# Minibinder designs against an Actinomycetes thioesterase

The target is a thioesterase from Actinomycetes.

Target sequence: MALFKSKPVASKNELALRSTLVGKAWLRLGGTLLGRIAFSAAFALKAPYFATITPYVRKVEPGRAEISAPSWFFTHNHIGTFHAIASCNAAEAAMGLVMEASTPSTHRWLPKGMTVNYLKIVKGGVRATASLPENFDFSAITEGTDVPVAISIIDAEGNEVVNGTITTWVSPKPPRG

Starting binder sequence: QPPFELTDDEVDELIDNLDNPLVSYYLYLFMKAGMISDEQFKRVEERAKDNPLAKFFIDLYKQ

Predicted complex (target, then binder):
């Protein structure tokens, strides 16, 4: 037996995340509150429209991402509840994160459509989750393909207030010549 | 506890770093997201009283 045993085998989450820039950044930063704050600020700077919901990225996993958004002046409608379009913004931010963390460099993606159901009035902050299908395999995609990303938003009490699907279009990149 | 709350260790990390303006700003966002319990808020308020920016955000939240 070698003097040093090899390092513990990285979890499947760690191996998948190591393959993307967003995933690598999350592995470096996501383990502490300060790191998650730094990650969230960088995310908002790179995608400024998502800054309008002042997102906090809570979790990035292979195939899943989770974002919180506060209930305050900029996310409220005129009657003081969380704006319906701000909810859609949070869902799209979570989708963008899961797709950037999960899509290998051999492939590219674009948002194609969004379907949402507003289930309850939202009076506080929200938590948006975006999920790829279970055991999703990008290597099986050989031409442009619709890939659904399930979205779910809960309120501070854990009640689902929004659900839906963001359809992405995923395609292989051209081979380097 | 509400499902959004920071852990007490995360709150300690937050208040130990209030000198960083980004951290003080995120304190405000966490309060507005319902991520700080009433008990945690009292600790935050006590530790922030000598930090003008954190104090400003706390006062803004209390309005």
């Amino acid at each position: 037996m070698a003097l040093f045993k090899s390092k513990p085998v990285a979890s499947k989450n760690e191996l998948a995340l190591r393959s993307t820039l967003v995933g690598k950044a999350w592995l470096r930063l996501g383990g502490t509150l300060l790191g998650r704050i730094a990650f969230s600020a960088a995310f908002a700077l790179k995608a400024p429209y998502f800054a309008t919901i002042t997102p906090y990225v809570r979790k990035v996993e292979p195939g899943r991402a989770e974002i919180s958004a506060p209930s305050w002046f900029f996310t409220h409608n005129h009657i003081g509840t969380f704006h319906a379009i701000a909810s859609c913004n949070a869902a799209e931010a979570a989708m963008g994160l899961v797709m950037e963390a999960s899509t290998p460099s051999t492939h590219r993606w674009l948002p194609k459509g969004m379907t949402v159901n507003y289930l309850k009035i939202v009076k506080g902050g929200v938590r948006a989750t975006a999920s790829l299908p279970e055991n999703f395999d990008f290597s099986a995609i050989t031409e442009g393909t619709d890939v659904p990303v399930a979205i779910s938003i809960i309120d501070a009490e854990g009640n689902e207030v929004v659900n839906g699907t963001i359809t992405t279009w995923v395609s292989p990149k051209p081979p380097r010549g | 506890q509400p499902p959004f709350e920071l852990t007490d260790d995360e709150v300690d990390e937050l208040i130990d770093n209030l000198d960083n303006p980004l951290v003080s700003y995120y304190l405000y966002l966490f309060m507005k997201a319902g991520m700080i319990s009433d008990e945690q808020f009292k600790r935050v308020e006590e530790r922030a009283k000598d930090n003008p920016l954190a104090k400003f955000f706390i006062d803004l939240y209390k309005q």

All structures and binding outcomes here are computed predictions, and none comes from an experiment.

## 1. Position 29

Mutating L to V at position 29 is predicted to be neutral. In the binder's second helix, L29 rests against target T54 and W72. The shorter valine keeps T54 but trades W72 for P70, which may be a roughly even exchange of nonpolar surface. The starting design remains the baseline.

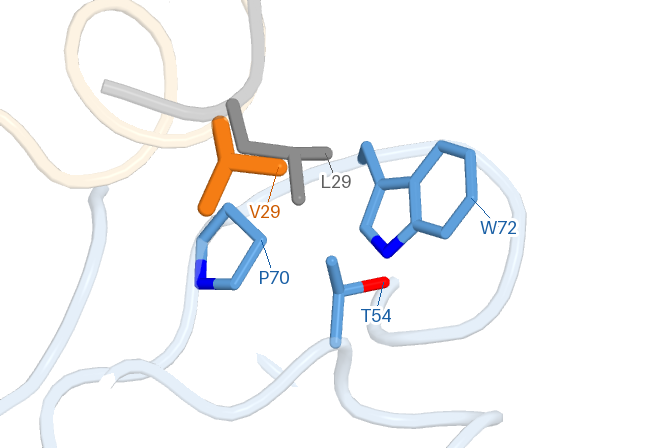
L to V at position 29 beside target T54, P70 and W72, with the old side chain gray, the new one orange and target residues blue. The close-ups each come from a single predicted structure, whose polar contacts are dashed; a bond that most other predictions lack is treated as absent in the text.

## 2. Positions 22 and 32

With L to F at position 22 and K to S at position 32, the design is expected to be a weaker binder. Both sites lie in the second helix. L22 touches target I37 and A41, while K32 lies against target W72 and forms a backbone-to-backbone hydrogen bond with target S71. The mutant has no reliable modelled placement, so crowding by phenylalanine and lost reach from serine are only possibilities. Neither mutation is kept.

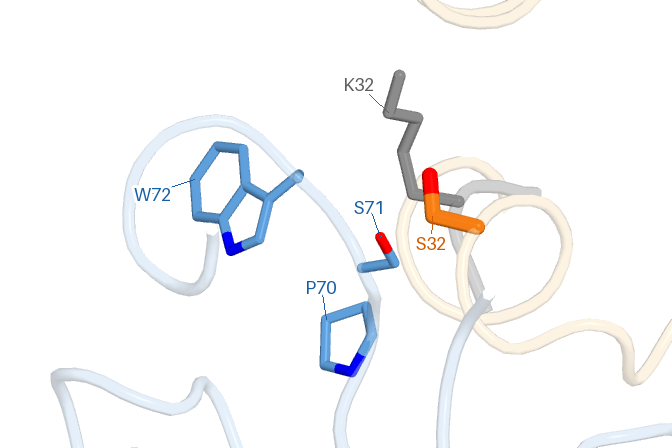
K to S at position 32, with target P70, S71 and W72.

## 3. Position 32

The modelled interaction gets weaker with K to V at position 32, and the baseline stands. How this design sits on the target is uncertain. Valine retains the backbone atoms that bond to target S71, so the likelier problem is a short, branched side chain that suits a helix poorly and cannot reach along target W72.

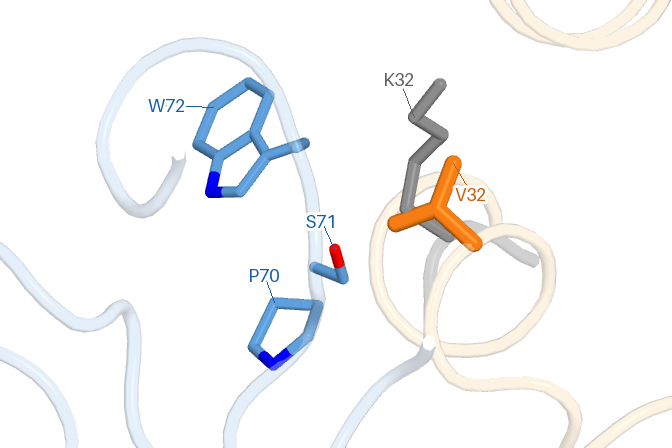
K to V at position 32, near target P70, S71 and W72.

## 4. Position 32

Changing K to R at position 32 is predicted to be beneficial. Arginine preserves lysine's contact with target W72 and its backbone bond to S71. It also packs against target P70 and S71 and makes a further hydrogen bond to the S71 backbone. Its long chain and flat, hydrogen-donating tip probably suit this loop's mix of rings and exposed backbone. This design becomes the baseline.

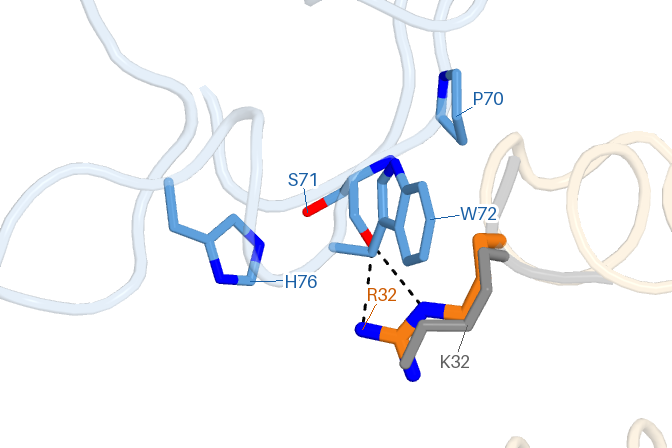
K to R at position 32, with target P70, S71, W72 and H76.

## 5. Position 35

M to Y at position 35 gives a design expected to be a much weaker binder. M35 sits in the loop after the second helix and leans on Y56, in a target strand. A rigid ring may not fit where flexible methionine does, though no trustworthy arrangement of the complex emerges to confirm this. The baseline keeps M35.

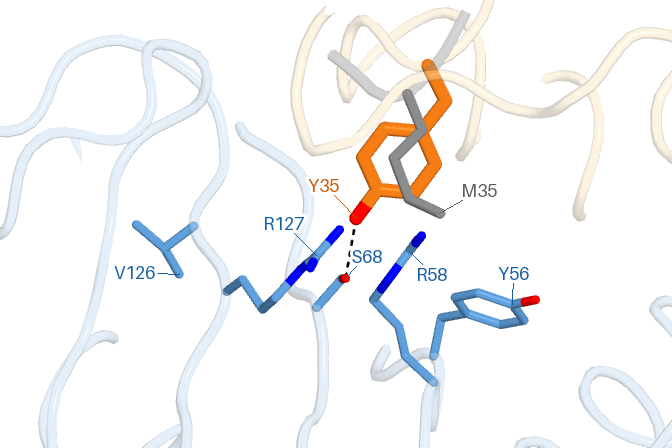
M to Y at position 35, among target Y56, R58, S68, V126 and R127.

## 6. Positions 22 and 32

Together, L to V at position 22 and R to I at position 32 are predicted to be strongly deleterious. The mutations shorten the side chain touching target I37 and remove the arginine lying along target P70, S71 and W72. The new contacts cannot be modelled with confidence. A cost from isoleucine would agree with the valine result in design 3, but position 22 may share the blame. Both mutations are dropped.

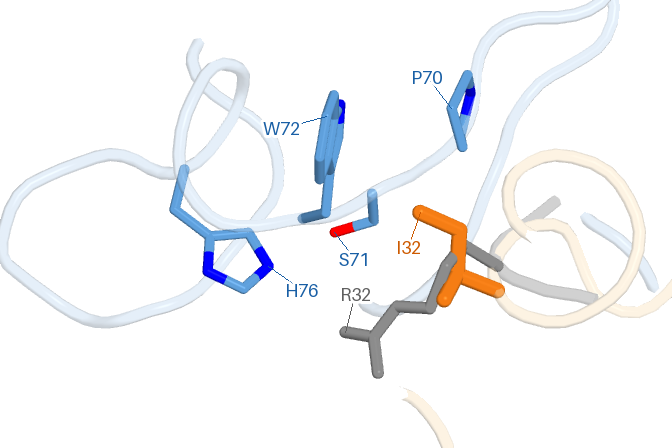
R to I at position 32, beside target P70, S71, W72 and H76.

## 7. Position 4

The modelled interaction gets stronger with F to L at position 4. This residue lies in the binder's N-terminal loop, against target R127, I154, D155 and A156, with a backbone hydrogen bond to R127. Leucine keeps these contacts and touches target V126, as phenylalanine also does in the starting design. An aromatic ring thus seems unnecessary, but such similar contacts do not explain the gain. L4 enters the baseline.

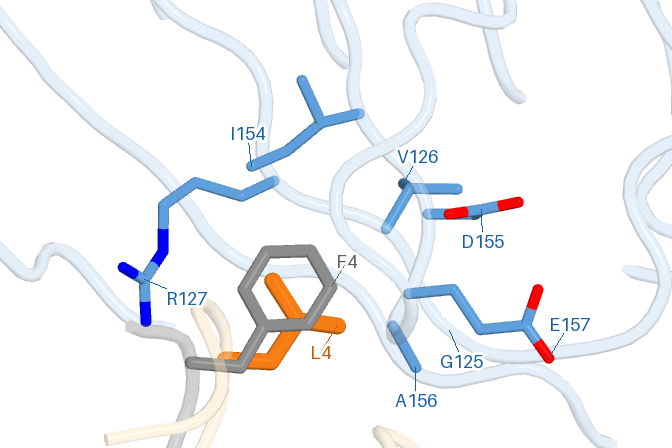
F to L at position 4, with target G125 to R127 and I154 to E157.

## 8. Position 25

A design with Y to F at position 25 is expected to be a stronger binder. From the second helix, Y25 only grazes target T54 and W72, whereas F25 packs against W72. Losing the hydroxyl may let the ring settle onto the tryptophan without burying a polar group. Elsewhere, binder P3 gains contact with target I154, and the backbone bond of binder L4 moves from target R127 to R58. F25 is carried forward.

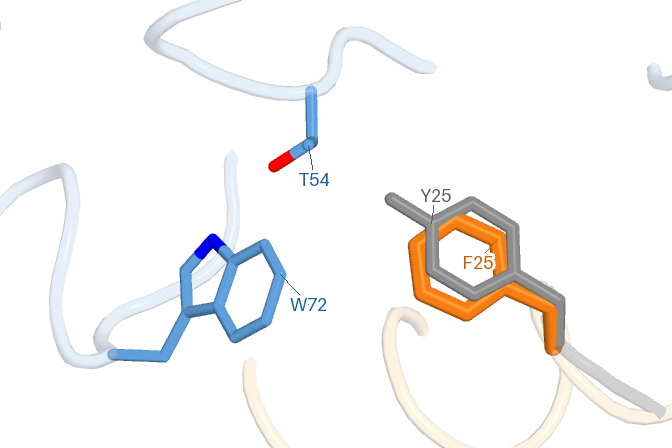
Y to F at position 25, next to target T54 and W72.

## 9. Positions 2 and 10

The pairing of P to S at position 2 with E to D at position 10 is predicted to be beneficial. Near the N-terminus, P2 has no lasting contact, but serine touches target A156 and hydrogen-bonds to its backbone. In the first helix, D10 preserves glutamate's salt bridge with target R36 and packs on target L33, a contact E10 also makes in the starting design. Either mutation could account for the gain, and both join the baseline.

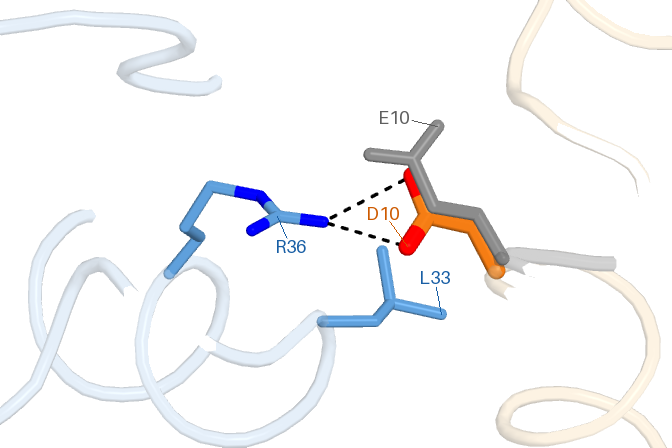
E to D at position 10, with target L33 and R36.

## 10. Position 4

The modelled interaction is essentially unchanged by L to F at position 4. Phenylalanine covers the same target residues as leucine and adds a backbone bond to R127, while binder S2 and P3 lose packing on target A156 and G158, respectively. Leucine's advantage in design 7 may therefore depend on the surrounding sequence. The baseline retains L4.

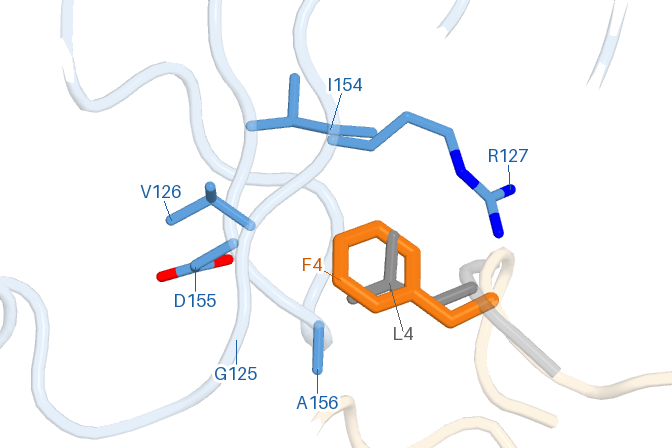
L to F at position 4, with target G125 to R127 and I154 to A156.

## 11. Positions 15 and 51

With I to M at position 15 and N to K at position 51, the design is expected to be a stronger binder. Position 15 is in the first helix and position 51 in a later loop, and neither touches the target consistently before or after mutation. The contacts offer no explanation, though an effect on the binder's own fold is possible. The pair is adopted into the baseline.

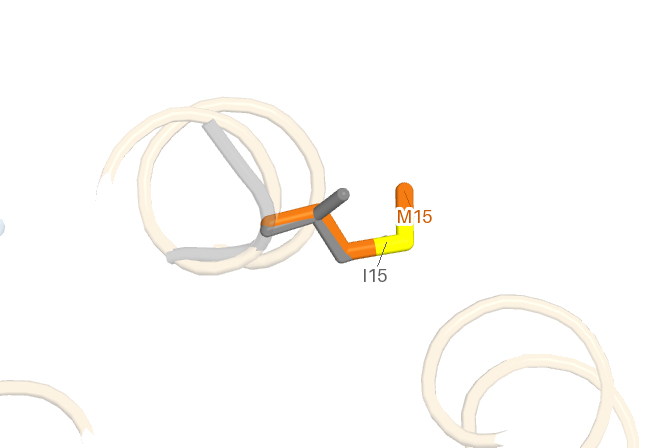
I to M at position 15, with no target residue close enough to draw.

## 12. Positions 4 and 29

The modelled interaction gets much weaker with L to V at position 4 and L to P at position 29. V4 keeps the backbone bond to target R58 and still touches A156, but no longer packs on V126, R127, I154 or D155. Binder P29 and F25 both lose target W72. Proline lacks the backbone NH that a helix needs, so local distortion may compound the lost packing. The baseline is unchanged.

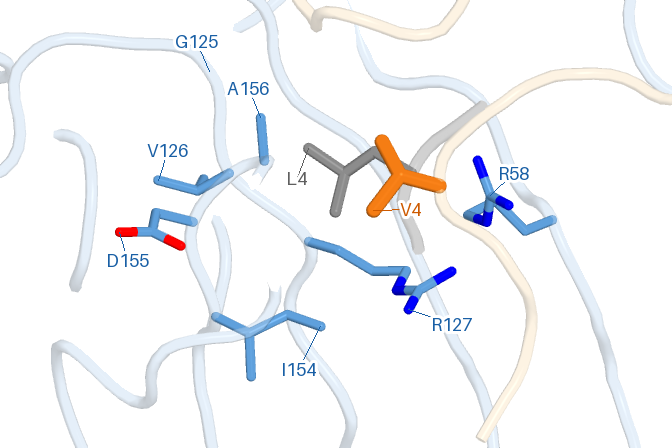
L to V at position 4, with target R58, G125 to R127 and I154 to A156.

## 13. Positions 3 and 4

Combining P to I at position 3 with L to M at position 4 is predicted to be deleterious. I3 still touches target I154 and G158, but loses E157 and proline's backbone bonds to R58 and R127. M4 gives up target I154 and its own backbone bond to R58. Both residues remain hydrophobic, so the cost may lie in backbone positioning, which proline's rigid ring could help to set. Neither mutation is retained.

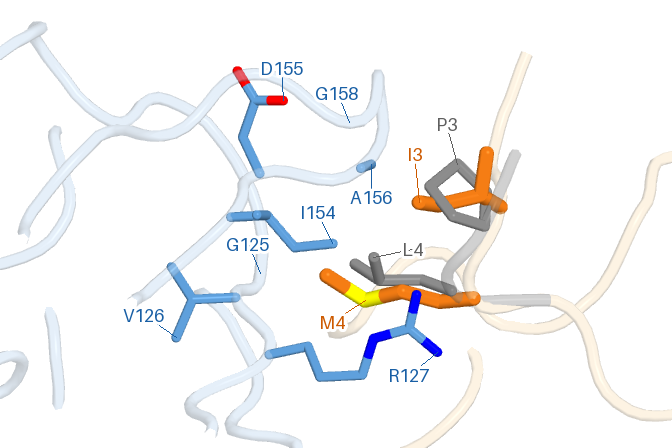
P to I at position 3 and L to M at position 4, with target G125 to R127, I154 to A156 and G158.

## 14. Position 14

L to S at position 14 yields a design expected to be a weaker binder. L14, in the first helix, packs against L33 of a target helix, which serine hardly reaches. A small polar residue probably leaves that hydrophobic side chain poorly covered. L14 stays in the baseline.

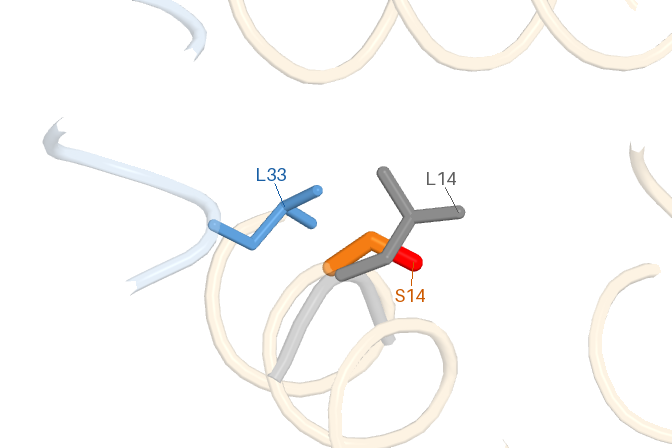
L to S at position 14, opposite target L33.

## 15. Positions 26 and 29

Y to K at position 26 and L to Y at position 29 are jointly predicted to be strongly deleterious. Y26 spans target I37, S40 and Y56 and hydrogen-bonds to the A41 backbone, but lysine keeps only I37. Y29 retains leucine's contacts, adds target Y56, and bonds to the backbone of target T54, Y56 and S68. Meanwhile, binder N17 and L22 lose target L34 and I37, respectively. The new bonds may fail to offset the missing ring at 26, or Y29 may itself displace the binder. Both mutations are discarded.

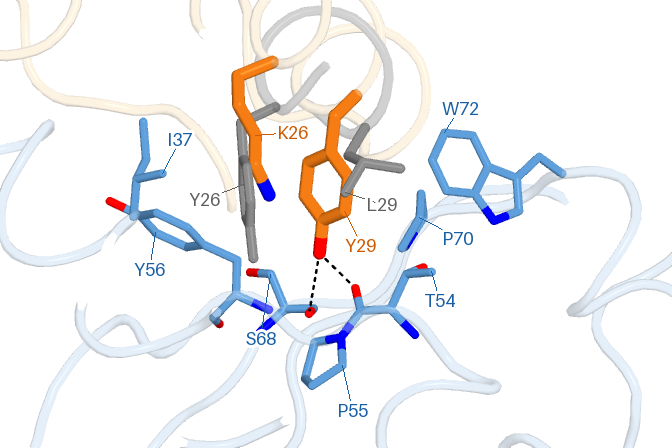
Y to K at position 26 and L to Y at position 29, with target I37, T54, P55, Y56, S68, P70 and W72.

## 16. Positions 14 and 25

The modelled interaction gets far weaker with L to E at position 14 and F to A at position 25. E14 still reaches target L33 but puts a charge beside a nonpolar surface, and A25 loses target W72. Both plausibly contribute, in line with designs 14 and 8, although their shares are unknown. The baseline keeps L14 and F25.

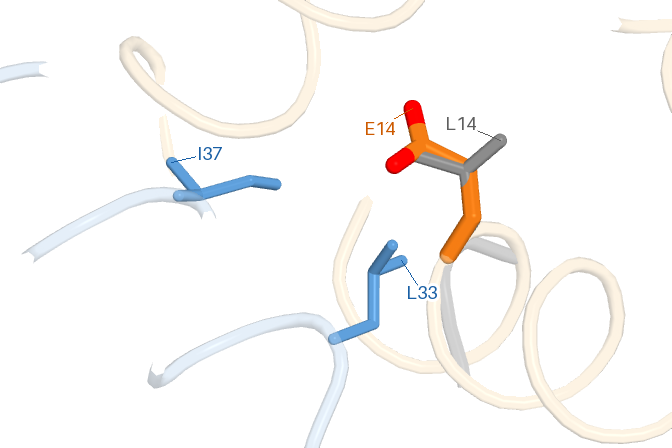
L to E at position 14, near target L33 and I37.

## 17. Positions 4 and 28

A design carrying L to Q at position 4 and Y to M at position 28 is expected to be a much weaker binder. Q4 gains a hydrogen bond to the target D155 backbone but loses V126 and I154, and binder P3 also leaves I154. In the second helix, M28 still touches target W72, though without an aromatic ring. Lost hydrophobic packing at position 4 is a plausible cause, but position 28 cannot be excluded. Neither mutation is kept.

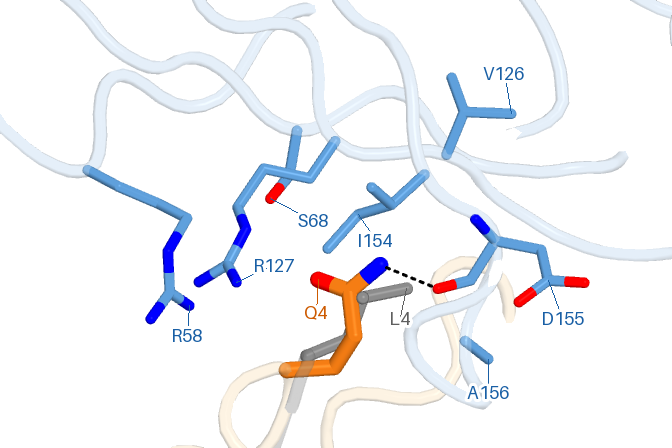
L to Q at position 4, with target R58, S68, V126, R127 and I154 to A156.

## Final design

Design 11 is the best overall. It carries S2, L4, D10, M15, F25, R32 and K51, has a confidently modelled interface, and is expected to be a much stronger binder than the starting design.

Final binder sequence: QSPLELTDDDVDELMDNLDNPLVSFYLYLFMRAGMISDEQFKRVEERAKDKPLAKFFIDLYKQ

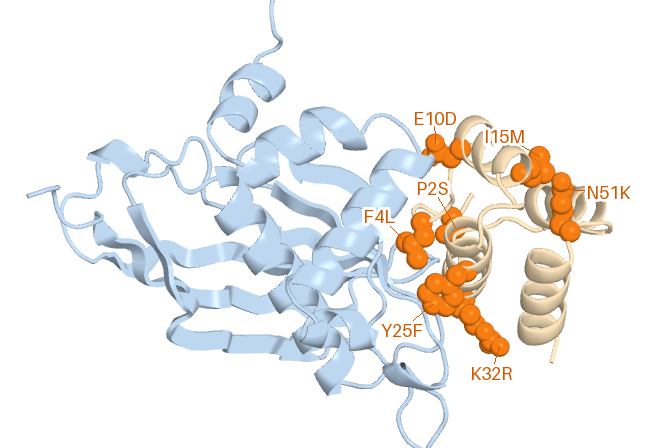
The final complex, with the target pale blue, the binder pale orange and side chains that differ from the start as orange spheres.

## What the predictions favor on this target

Around target W72, the predictions favor phenylalanine at binder position 25 and arginine at 32, which bonds to the S71 backbone. Y28 and L29 complete this patch, and valine is tolerated at 29 in the starting sequence. Short or beta-branched residues at 32 and proline at 29 appear only in designs predicted to be weaker.

Along target L33 and I37, the preferred designs keep hydrophobic L14 and L22, with an acidic residue at 10 facing target R36. Binder Y26 and F30 bridge from this helix to target Y56, where flexible M35 is favored over tyrosine. Binder F30, E13, N17 and A33 all make contacts but are never varied, so their requirements remain open.

Near target V126 and I154, the predictions favor leucine or phenylalanine at binder position 4, with P3 bonding to target R58 and R127 through its backbone. S2, M15 and K51 are worth keeping, although each arrives as half of a pair. Polar replacements at 4 or 14 and removal of the rings at 25 or 26 are best avoided, bearing in mind that most of this evidence comes from double mutants. New hydrogen bonds do not rescue the designs that also give up hydrophobic packing.